Client: My target is Endonuclease V from Dehalococcoides mccartyi. The site mixes greasy prolines, leucines and isoleucines with positively charged arginines, much of it on loops. How does a small helical binder cover such a surface without stranding charges away from water?

The target sequence is: MNVKIKKLHNWDMTPTEAILLQRELAQKVSACGTLSSISLVAGADVWHSRTSGMGRAAVVVLSYPDMNLVEVSRSEGDCHIPYIPGLLSFREMPLLLSAFEGLESMPDFILMDGQGLAHPRRLGIASHLGLFLNKPVIGCAKSRLVGEYAPLADEAGSYSDLYHNSQLVGRVLRTRRGVNPLFISVGHKICLEEACSRVADCCRGYRLPEPLRHAHLAAAQLI

The starting 74-residue minibinder is: LRELLIELLTDIYSTFKIKLKDGALKSDEVKEPAGEVYRYFYRIYGEPDAELGKIINDWNSSMKELTAYYKGLE

Backbone model:
Amino acid sequence: MNVKIKKLHNWDMTPTEAILLQRELAQKVSACGTLSSISLVAGADVWHSRTSGMGRAAVVVLSYPDMNLVEVSRSEGDCHIPYIPGLLSFREMPLLLSAFEGLESMPDFILMDGQGLAHPRRLGIASHLGLFLNKPVIGCAKSRLVGEYAPLADEAGSYSDLYHNSQLVGRVLRTRRGVNPLFISVGHKICLEEACSRVADCCRGYRLPEPLRHAHLAAAQLI
Amino acid sequence: LRELLIELLTDIYSTFKIKLKDGALKSDEVKEPAGEVYRYFYRIYGEPDAELGKIINDWNSSMKELTAYYKGLE
């Protein structure tokens, strides 16, 4: 059974139209929910060529909680949309959706390399993806896009809440001692506490949780 | 239209300042963002009016200052 994708809008629009759309779609994001009966988790990432306009999306499905590889789906294509902070989803989603369409497995939740609610308009790529898939999605970003947080201890498991404009938008989590933390935010259909717990469940001694570590390697064609 | 463009450029600038503070900003990410926004806008809408042109020019000036600061750290 292939993943169903809700085609909420096309991708041909101006940056200002994209901002208006983000404001509208953000109202449809659910930051509520817990997960039950989990057997499959997906990780998703997009790689961009340093020298051409080519991009590659990868979606990797792992068994949960064992983290054994179940499926890899990739999509390649020209990506002529320039990188603009805050508009990442408009650059990466067409390739991502194609990779999800290629899945035969049905993941119970998805980790996306990027922000969810921790975004200027509360619609980072993880939230955008969650609306199109109508599935729980968690944003796991390697760098901050917005917000402030209190300093973290070096120990794995240490965390601080991430606030932007006095709103709780995510959590900064040290997943590996002495290594830069991850910026976790709700994408869709999951509460923040559950999202952080599930990310922690997917970690196996690396900075990135296993679904995203595998997705990163798959997007770079190293697995 | 004008308010949305100001919002976008403000958000981009804020993000670059955050990433610079965090040591996560690459010089290539700073050099072209205003130019990319302008070229994208121009391709869709054509020549910007004087008001929009001023906003883009002010943004480019701000990005030049940030780029110079970043180069000063090298």
């Amino acid at each position: 059974m292939n993943v169903k994708i809700k085609k909420l809008h096309n991708w041909d629009m101006t940056p200002t139209e994209a901002i208006l759309l983000q404001r509208e779609l953000a109202q449809k994001v659910s930051a509520c929910g817990t997960l039950s009966s989990i057997s499959l988790v997906a990780g998703a990432d997009v790689w961009h060529s340093r020298t051409s306009g080519m991009g590659r999306a990868a979606v990797v499905v792992l068994s949960y909680p064992d983290m054994n590889l179940v499926e890899v789906s990739r999509s390649e294509g020209d990506c002529h949309i320039p990188y603009i902070p805050g508009l990442l989803s408009f650059r990466e989603m067409p390739l991502l959706l194609s990779a999800f369409e290629g899945l035969e497995s049905m993941p119970d939740f998805i980790l996306m390399d990027g922000q969810g609610l921790a975004h200027p308009r509360r619609l980072g790529i993880a939230s955008h993806l969650g609306l199109f898939l109508n599935k729980p999605v968690i944003g796991c970003a390697k760098s901050r896009l917005v917000g402030e947080y209190a300093p973290l201890a070096d120990e794995a498991g240490s965390y601080s809440d991430l606030y932007h404009n006095s709103q709780l938008v995510g959590r900064v989590l040290r997943t590996r001692r002495g290594v830069n933390p991850l910026f976790i935010s709700v994408g869709h259909k999951i509460c923040l506490e559950e999202a952080c717990s599930r990310v922690a469940d997917c970690c196996r001694g690396y900075r990135l949780p296993e679904p995203l570590r595998h997705a990163h390697l798959a997007a770079a064609q190293l697995i | 239209l004008r308010e949305l463009l100001i919002e976008l450029l403000t958000d981009i600038y804020s993000t670059f300042k955050i990433k610079l503070k965090d040591g996560a900003l690459k010089s290539d990410e700073v050099k072209e963002p205003a130019g990319e926004v302008y070229r994208y806008f121009y391709r869709i809408y054509g020549e910007p009016d004087a008001e929009l042109g001023k906003i883009i020019n002010d943004w480019n000036s701000s990005m030049k200052e940030l780029t110079a600061y970043y180069k000063g750290l090298e």

Consultant: We can weigh each mutant against the running best. Every verdict on binding comes from a prediction about the interface, and the structures too are computed, not measured.

Client: Take Glu36Gln. The binder's Glu36, in helix 2, rests against target Pro82.

Consultant: Predicted affinity is about the same, so the starting design stays. Gln36 still meets Pro82, which suggests that this contact doesn't need a negative charge.

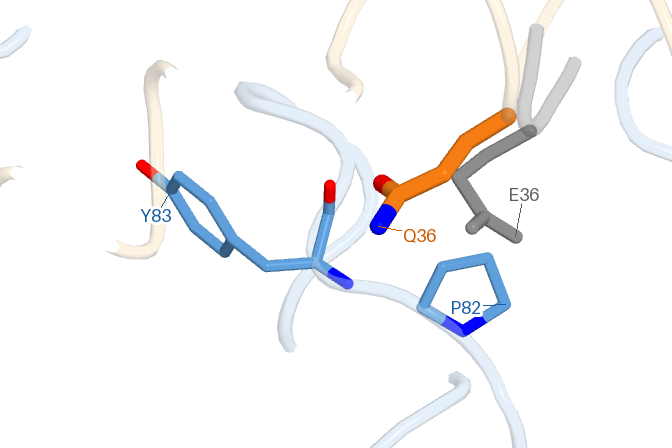
Glu36Gln beside target Pro82 and Tyr83, with the old side chain gray, the new one orange and target residues blue. Each close-up shows one of several predicted models, with close polar atoms joined by dashes; the description keeps to bonds found in a majority of the models.

Client: What about Lys21Trp? That helix 1 lysine sits near target Arg144, a like charge.

Consultant: The mutant is predicted to bind more weakly. Trp21 finds no lasting partner, and binder Ile12 loses target Pro85. Any relief from repulsion is apparently outweighed by a poorer fit elsewhere.

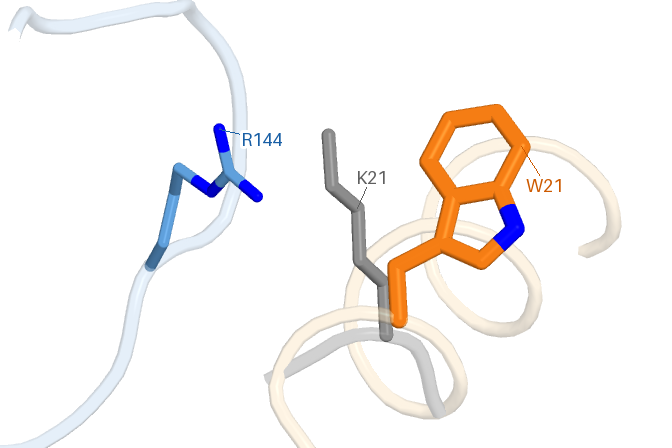
Lys21Trp with target Arg144.

Client: And Leu1Phe + Tyr45Asn? The binder's terminal Leu1 lies against target Thr16, while its Tyr45, in helix 2, grazes target Thr14 and Thr16.

Consultant: Together they are expected to hurt. Phe1 only brushes Thr16, Asn45 has no stable contact, and binder Glu7 loses its salt bridge to target Arg121. Either swap could be responsible.

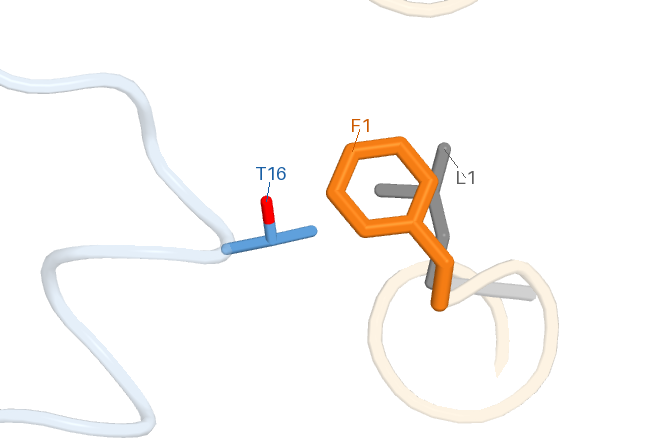
Leu1Phe with target Thr16.

Client: Suppose Tyr45Gly comes alone, removing the ring that skims those two target threonines.

Consultant: Predicted binding hardly moves, and the swap isn't kept. Gly45 makes no steady contact, while binder Tyr40 gains a hydrogen bond to target Thr16. The lost ring seems dispensable in this design.

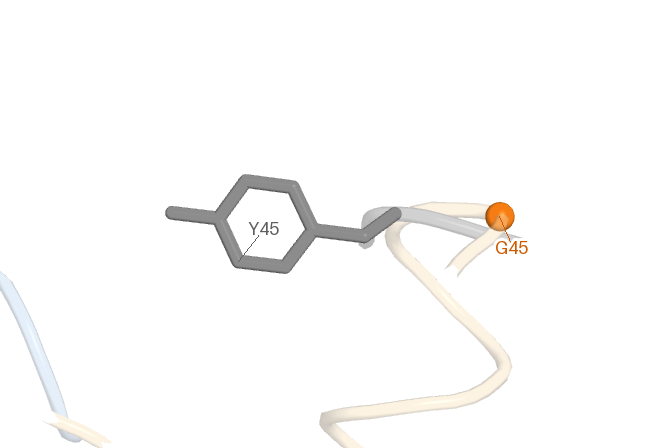
Tyr45Gly, with the old binder laid onto the new pose.

Client: How about Ala24Leu + Tyr45His? Binder Ala24, in a loop, only just reaches target Ser143, and binder Tyr45 has the same faint threonine contacts.

Consultant: This pair is less likely to bind, by the model. No reliable pose emerges, so there are no contacts to explain why.

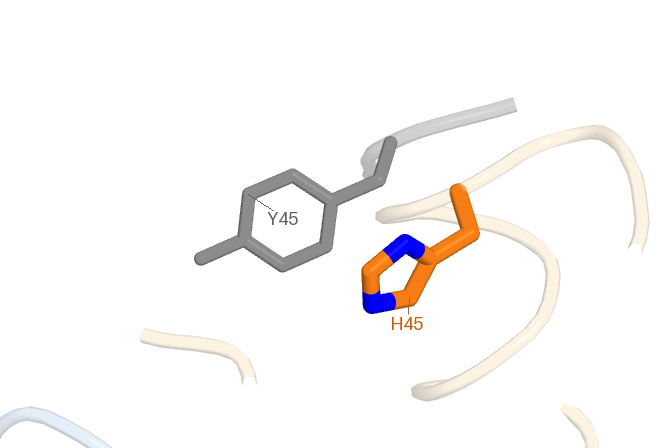
Tyr45His, with the old binder superimposed on the new pose.

Client: What does Ala24Asn do at that spot, where the alanine brushes target Ser143?

Consultant: It is expected to make little difference, and the start remains the running best. Asn24 settles against Ser143, but binder Thr15 and Lys19 lose hydrogen bonds to the target backbone. Gains and losses may cancel.

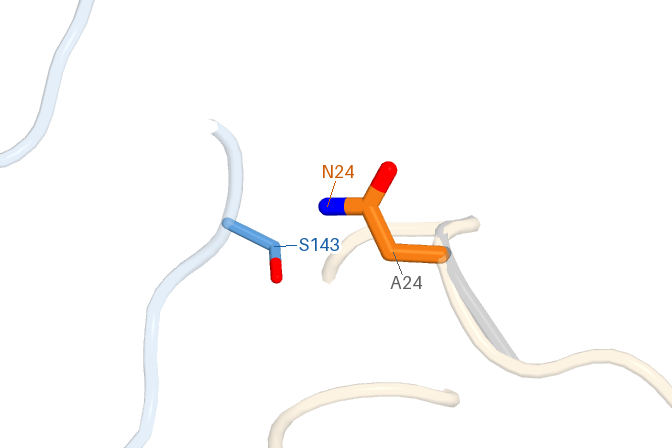
Ala24Asn with target Ser143.

Client: Consider Ile12Leu in helix 1. The isoleucine nestles against target Ile84 and Pro85.

Consultant: Predicted affinity is essentially level, so isoleucine stays. Leu12 touches the same two residues, and this nonpolar patch probably accepts either isomer.

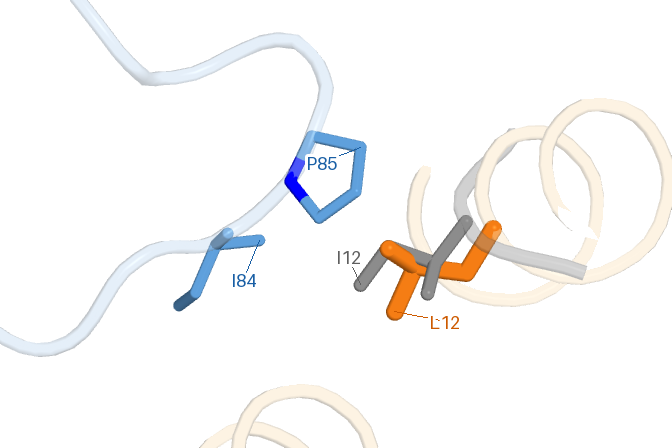
Ile12Leu with target Ile84 and Pro85.

Client: And Lys19Thr? This helix 1 lysine hydrogen-bonds to target Ser143 and the backbone of target Arg144.

Consultant: That is predicted to destabilize the complex severely, leaving no trustworthy pose. A short, branched threonine plausibly cannot reach the target loop, and it also suits a helix less well.

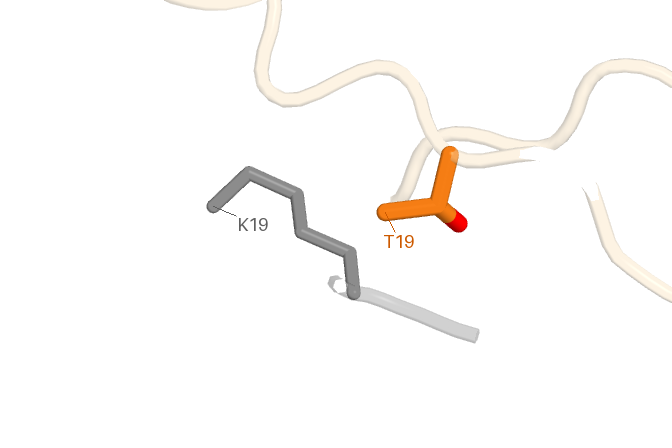
Lys19Thr, with the old binder overlaid on the new pose.

Client: What of Asp11Gln + Ile12Trp? Binder Asp11 touches target Pro120 and forms a salt bridge with target Arg121, while binder Ile12 covers target Ile84 and Pro85.

Consultant: The pair is predicted to bind more tightly and becomes the running best. Gln11 keeps Pro120 but gives up the salt bridge, and Trp12 covers the same patch as before. Binder Leu8 and Tyr40 now reach target Ile84, and binder Phe41 meets target Pro15. Broader nonpolar packing may explain the gain, though neither swap can be credited alone.

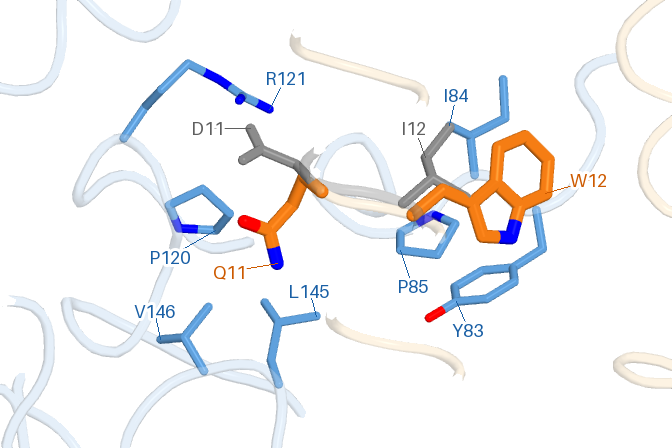
Asp11Gln + Ile12Trp with target Tyr83, Ile84, Pro85, Pro120, Arg121, Leu145 and Val146.

Client: On that design, how does Asp22Asn fare? The helix 1 aspartate forms a salt bridge with target Arg144.

Consultant: Predicted affinity is far lower, and the binder can't be placed with confidence. Asparagine is similar in size but neutral, so the charge pairing is probably what matters.

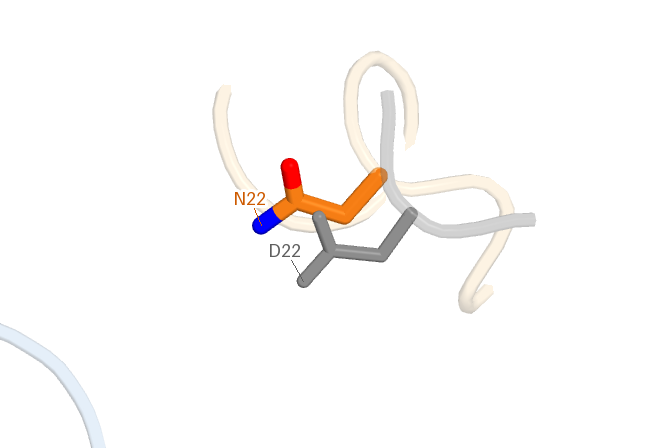
Asp22Asn, with the old binder laid over the new pose.

Client: Then Ile18Gln, a helical turn away? The isoleucine leans on that same target Arg144.

Consultant: It is expected to hurt. Gln18 keeps the contact and adds a hydrogen bond to the arginine, but binder Asp22 loses its salt bridge. The new bond may come at the expense of a more valuable one.

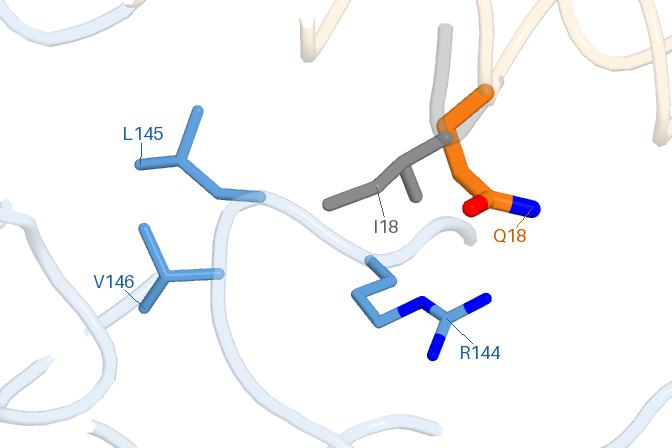
Ile18Gln with target Arg144, Leu145 and Val146.

Client: What happens with Thr15Met? This helix 1 threonine touches target Pro85 and Leu145 and hydrogen-bonds to the latter's backbone.

Consultant: The mutant is predicted to bind slightly more tightly, and it takes over as the running best. Met15 spans target Pro85, Gly86, Pro120, Leu145 and Val146. Its flexible, nonpolar chain seems to fill the space between these loops well enough to repay the lost hydrogen bond.

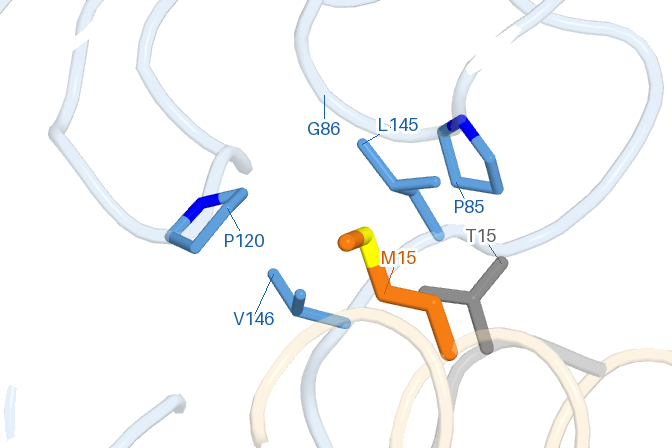
Thr15Met with target Pro85, Gly86, Pro120, Leu145 and Val146.

Client: And Met15Val + Glu29Met? The methionine has those loop contacts, and binder Glu29, in helix 2, lies against target Tyr83.

Consultant: There is no clear change in predicted affinity, so neither is kept. Val15 reaches only target Pro85 and Leu145, and Met29 has no steady partner. Binder Glu7 regains a salt bridge to target Arg121, which may offset the reduced packing.

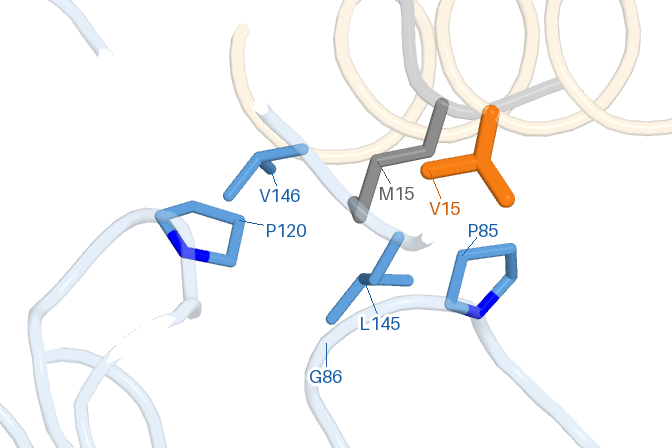
Met15Val with target Pro85, Gly86, Pro120, Leu145 and Val146.

Client: How about Glu36Val, at the binder glutamate that rests on target Pro82?

Consultant: Weaker binding is predicted. Val36 still touches Pro82, but binder Trp12 loses target Ile84 and binder Ile44 loses target Pro15. Since glutamine is tolerated here in the starting design, valine's short, branched shape is a likelier cause than the missing charge.

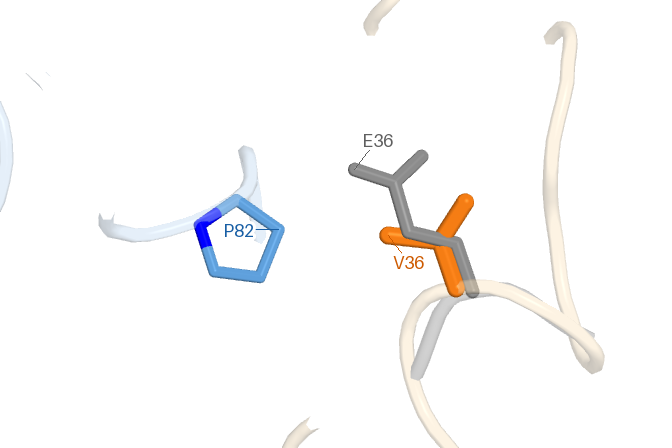
Glu36Val with target Pro82.

Client: What about Asn57Arg + Glu65Ser? Both sit in binder helix 3, with no lasting target contact.

Consultant: Predicted affinity is far higher, making this the running best. Neither new residue holds on to the target. Elsewhere, binder Leu4, Leu8 and Lys19 gain packing against target Ile19, Pro15 and Leu145 respectively, while some helix 2 contacts go. The contacts don't explain so large an effect. An indirect influence on the fold is possible, from either swap or both.

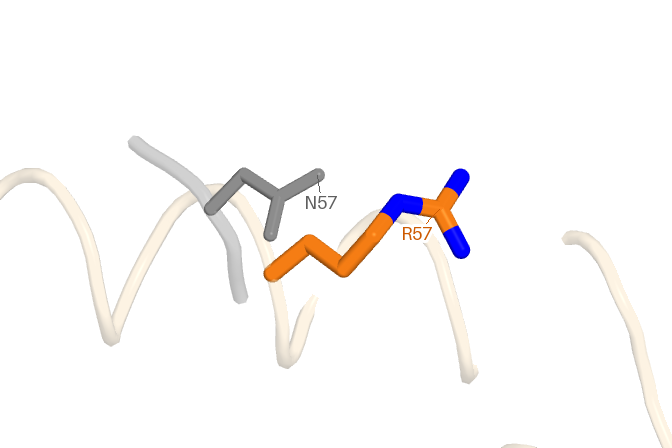
Asn57Arg, with no target residue near enough to draw.

Client: Take Lys19His + Lys21Glu. Binder Lys19 hydrogen-bonds to target Ser143 and the Arg144 backbone and touches target Leu145, whereas binder Lys21 now has no steady partner.

Consultant: By the model, this is about as likely to bind, and it isn't carried forward. The pose shifts, with His19 hydrogen-bonding to target Tyr83 and Glu21 forming a salt bridge to target Arg144. These links may substitute for the lysine's bonds.

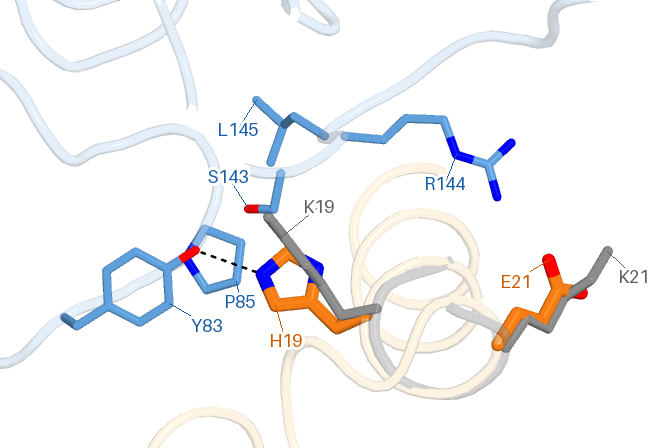
Lys19His + Lys21Glu with target Tyr83, Pro85, Ser143, Arg144 and Leu145.

Client: And Glu7Gln + Tyr40Gln? Binder Glu7, in helix 1, pairs with the charge of target Arg23, and binder Tyr40, in helix 2, sits against target Pro15.

Consultant: The complex is predicted to be greatly destabilized, with no dependable pose. Removing a salt bridge and an aromatic contact together may loosen both helices, but their shares can't be separated.

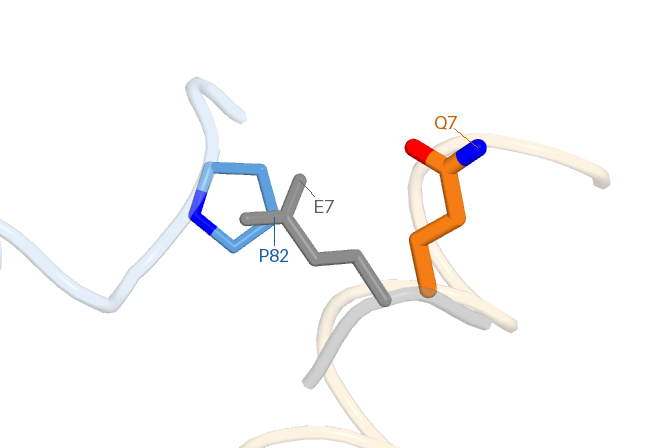
Glu7Gln, with the old binder laid onto the new pose and target Pro82 drawn.

Client: What does Trp12Ile do? The tryptophan covers target Ile84 and Pro85, and this restores the starting residue.

Consultant: It is expected to help and becomes the running best. Ile12 keeps both contacts, while binder Phe16 gains target Pro85 and binder Tyr40 gains target Ile84. The smaller side chain may let its neighbors close in. The gain from Asp11Gln + Ile12Trp might therefore owe more to glutamine, although the surrounding sequence now differs.

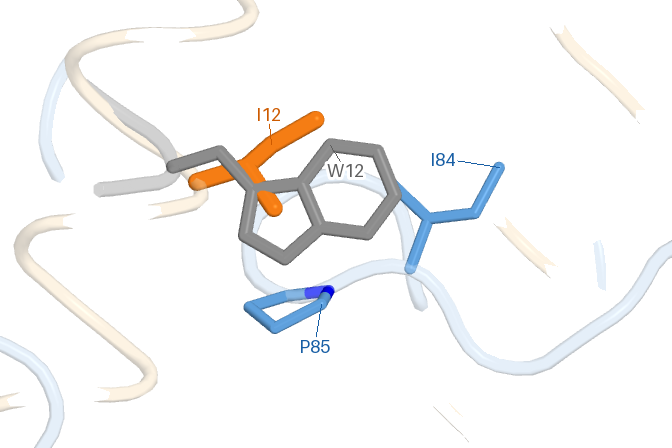
Trp12Ile with target Ile84 and Pro85.

Client: Which design comes out best overall?

Consultant: This last one, which carries Asp11Gln + Thr15Met + Asn57Arg + Glu65Ser. It is predicted to bind far more tightly than the start, with a confidently modelled interface.

Its sequence is: LRELLIELLTQIYSMFKIKLKDGALKSDEVKEPAGEVYRYFYRIYGEPDAELGKIIRDWNSSMKSLTAYYKGLE

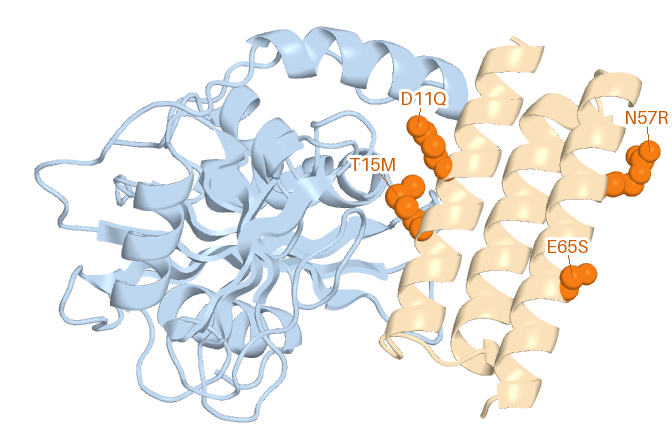
The whole final complex, with the target pale blue, the binder pale orange and side chains that differ from the start as orange spheres.

Client: So what does this target want from a binder?

Consultant: The predictions favor a nonpolar stripe on helix 1, edged with polar partners. Binder Leu4 and Leu8 cover the target helix around Ile19, and binder Ile12 and Phe16 meet the target's Ile84 and Pro85 patch. A flexible methionine at binder position 15 has a slight edge over threonine. From helix 2, Tyr40, Phe41 and Ile44 add packing around target Pro15.

Along the edges, they favor acidic Glu7 and Asp22 on the binder, facing target Arg23 and Arg144, with the cleaner evidence for Asp22. Neutral binder Gln11 suffices opposite target Arg121, and a long hydrogen-bond donor, binder Lys19, reaches target Ser143. Binder Arg57 and Ser65 are favored as a pair, for reasons that remain unclear.

On the binder, the predictions argue against neutralizing Asp22, or giving up Glu7 and Tyr40 together. They also disfavor threonine at 19, glutamine at 18, valine at 36, and tryptophan at 21 or, in the final setting, at 12.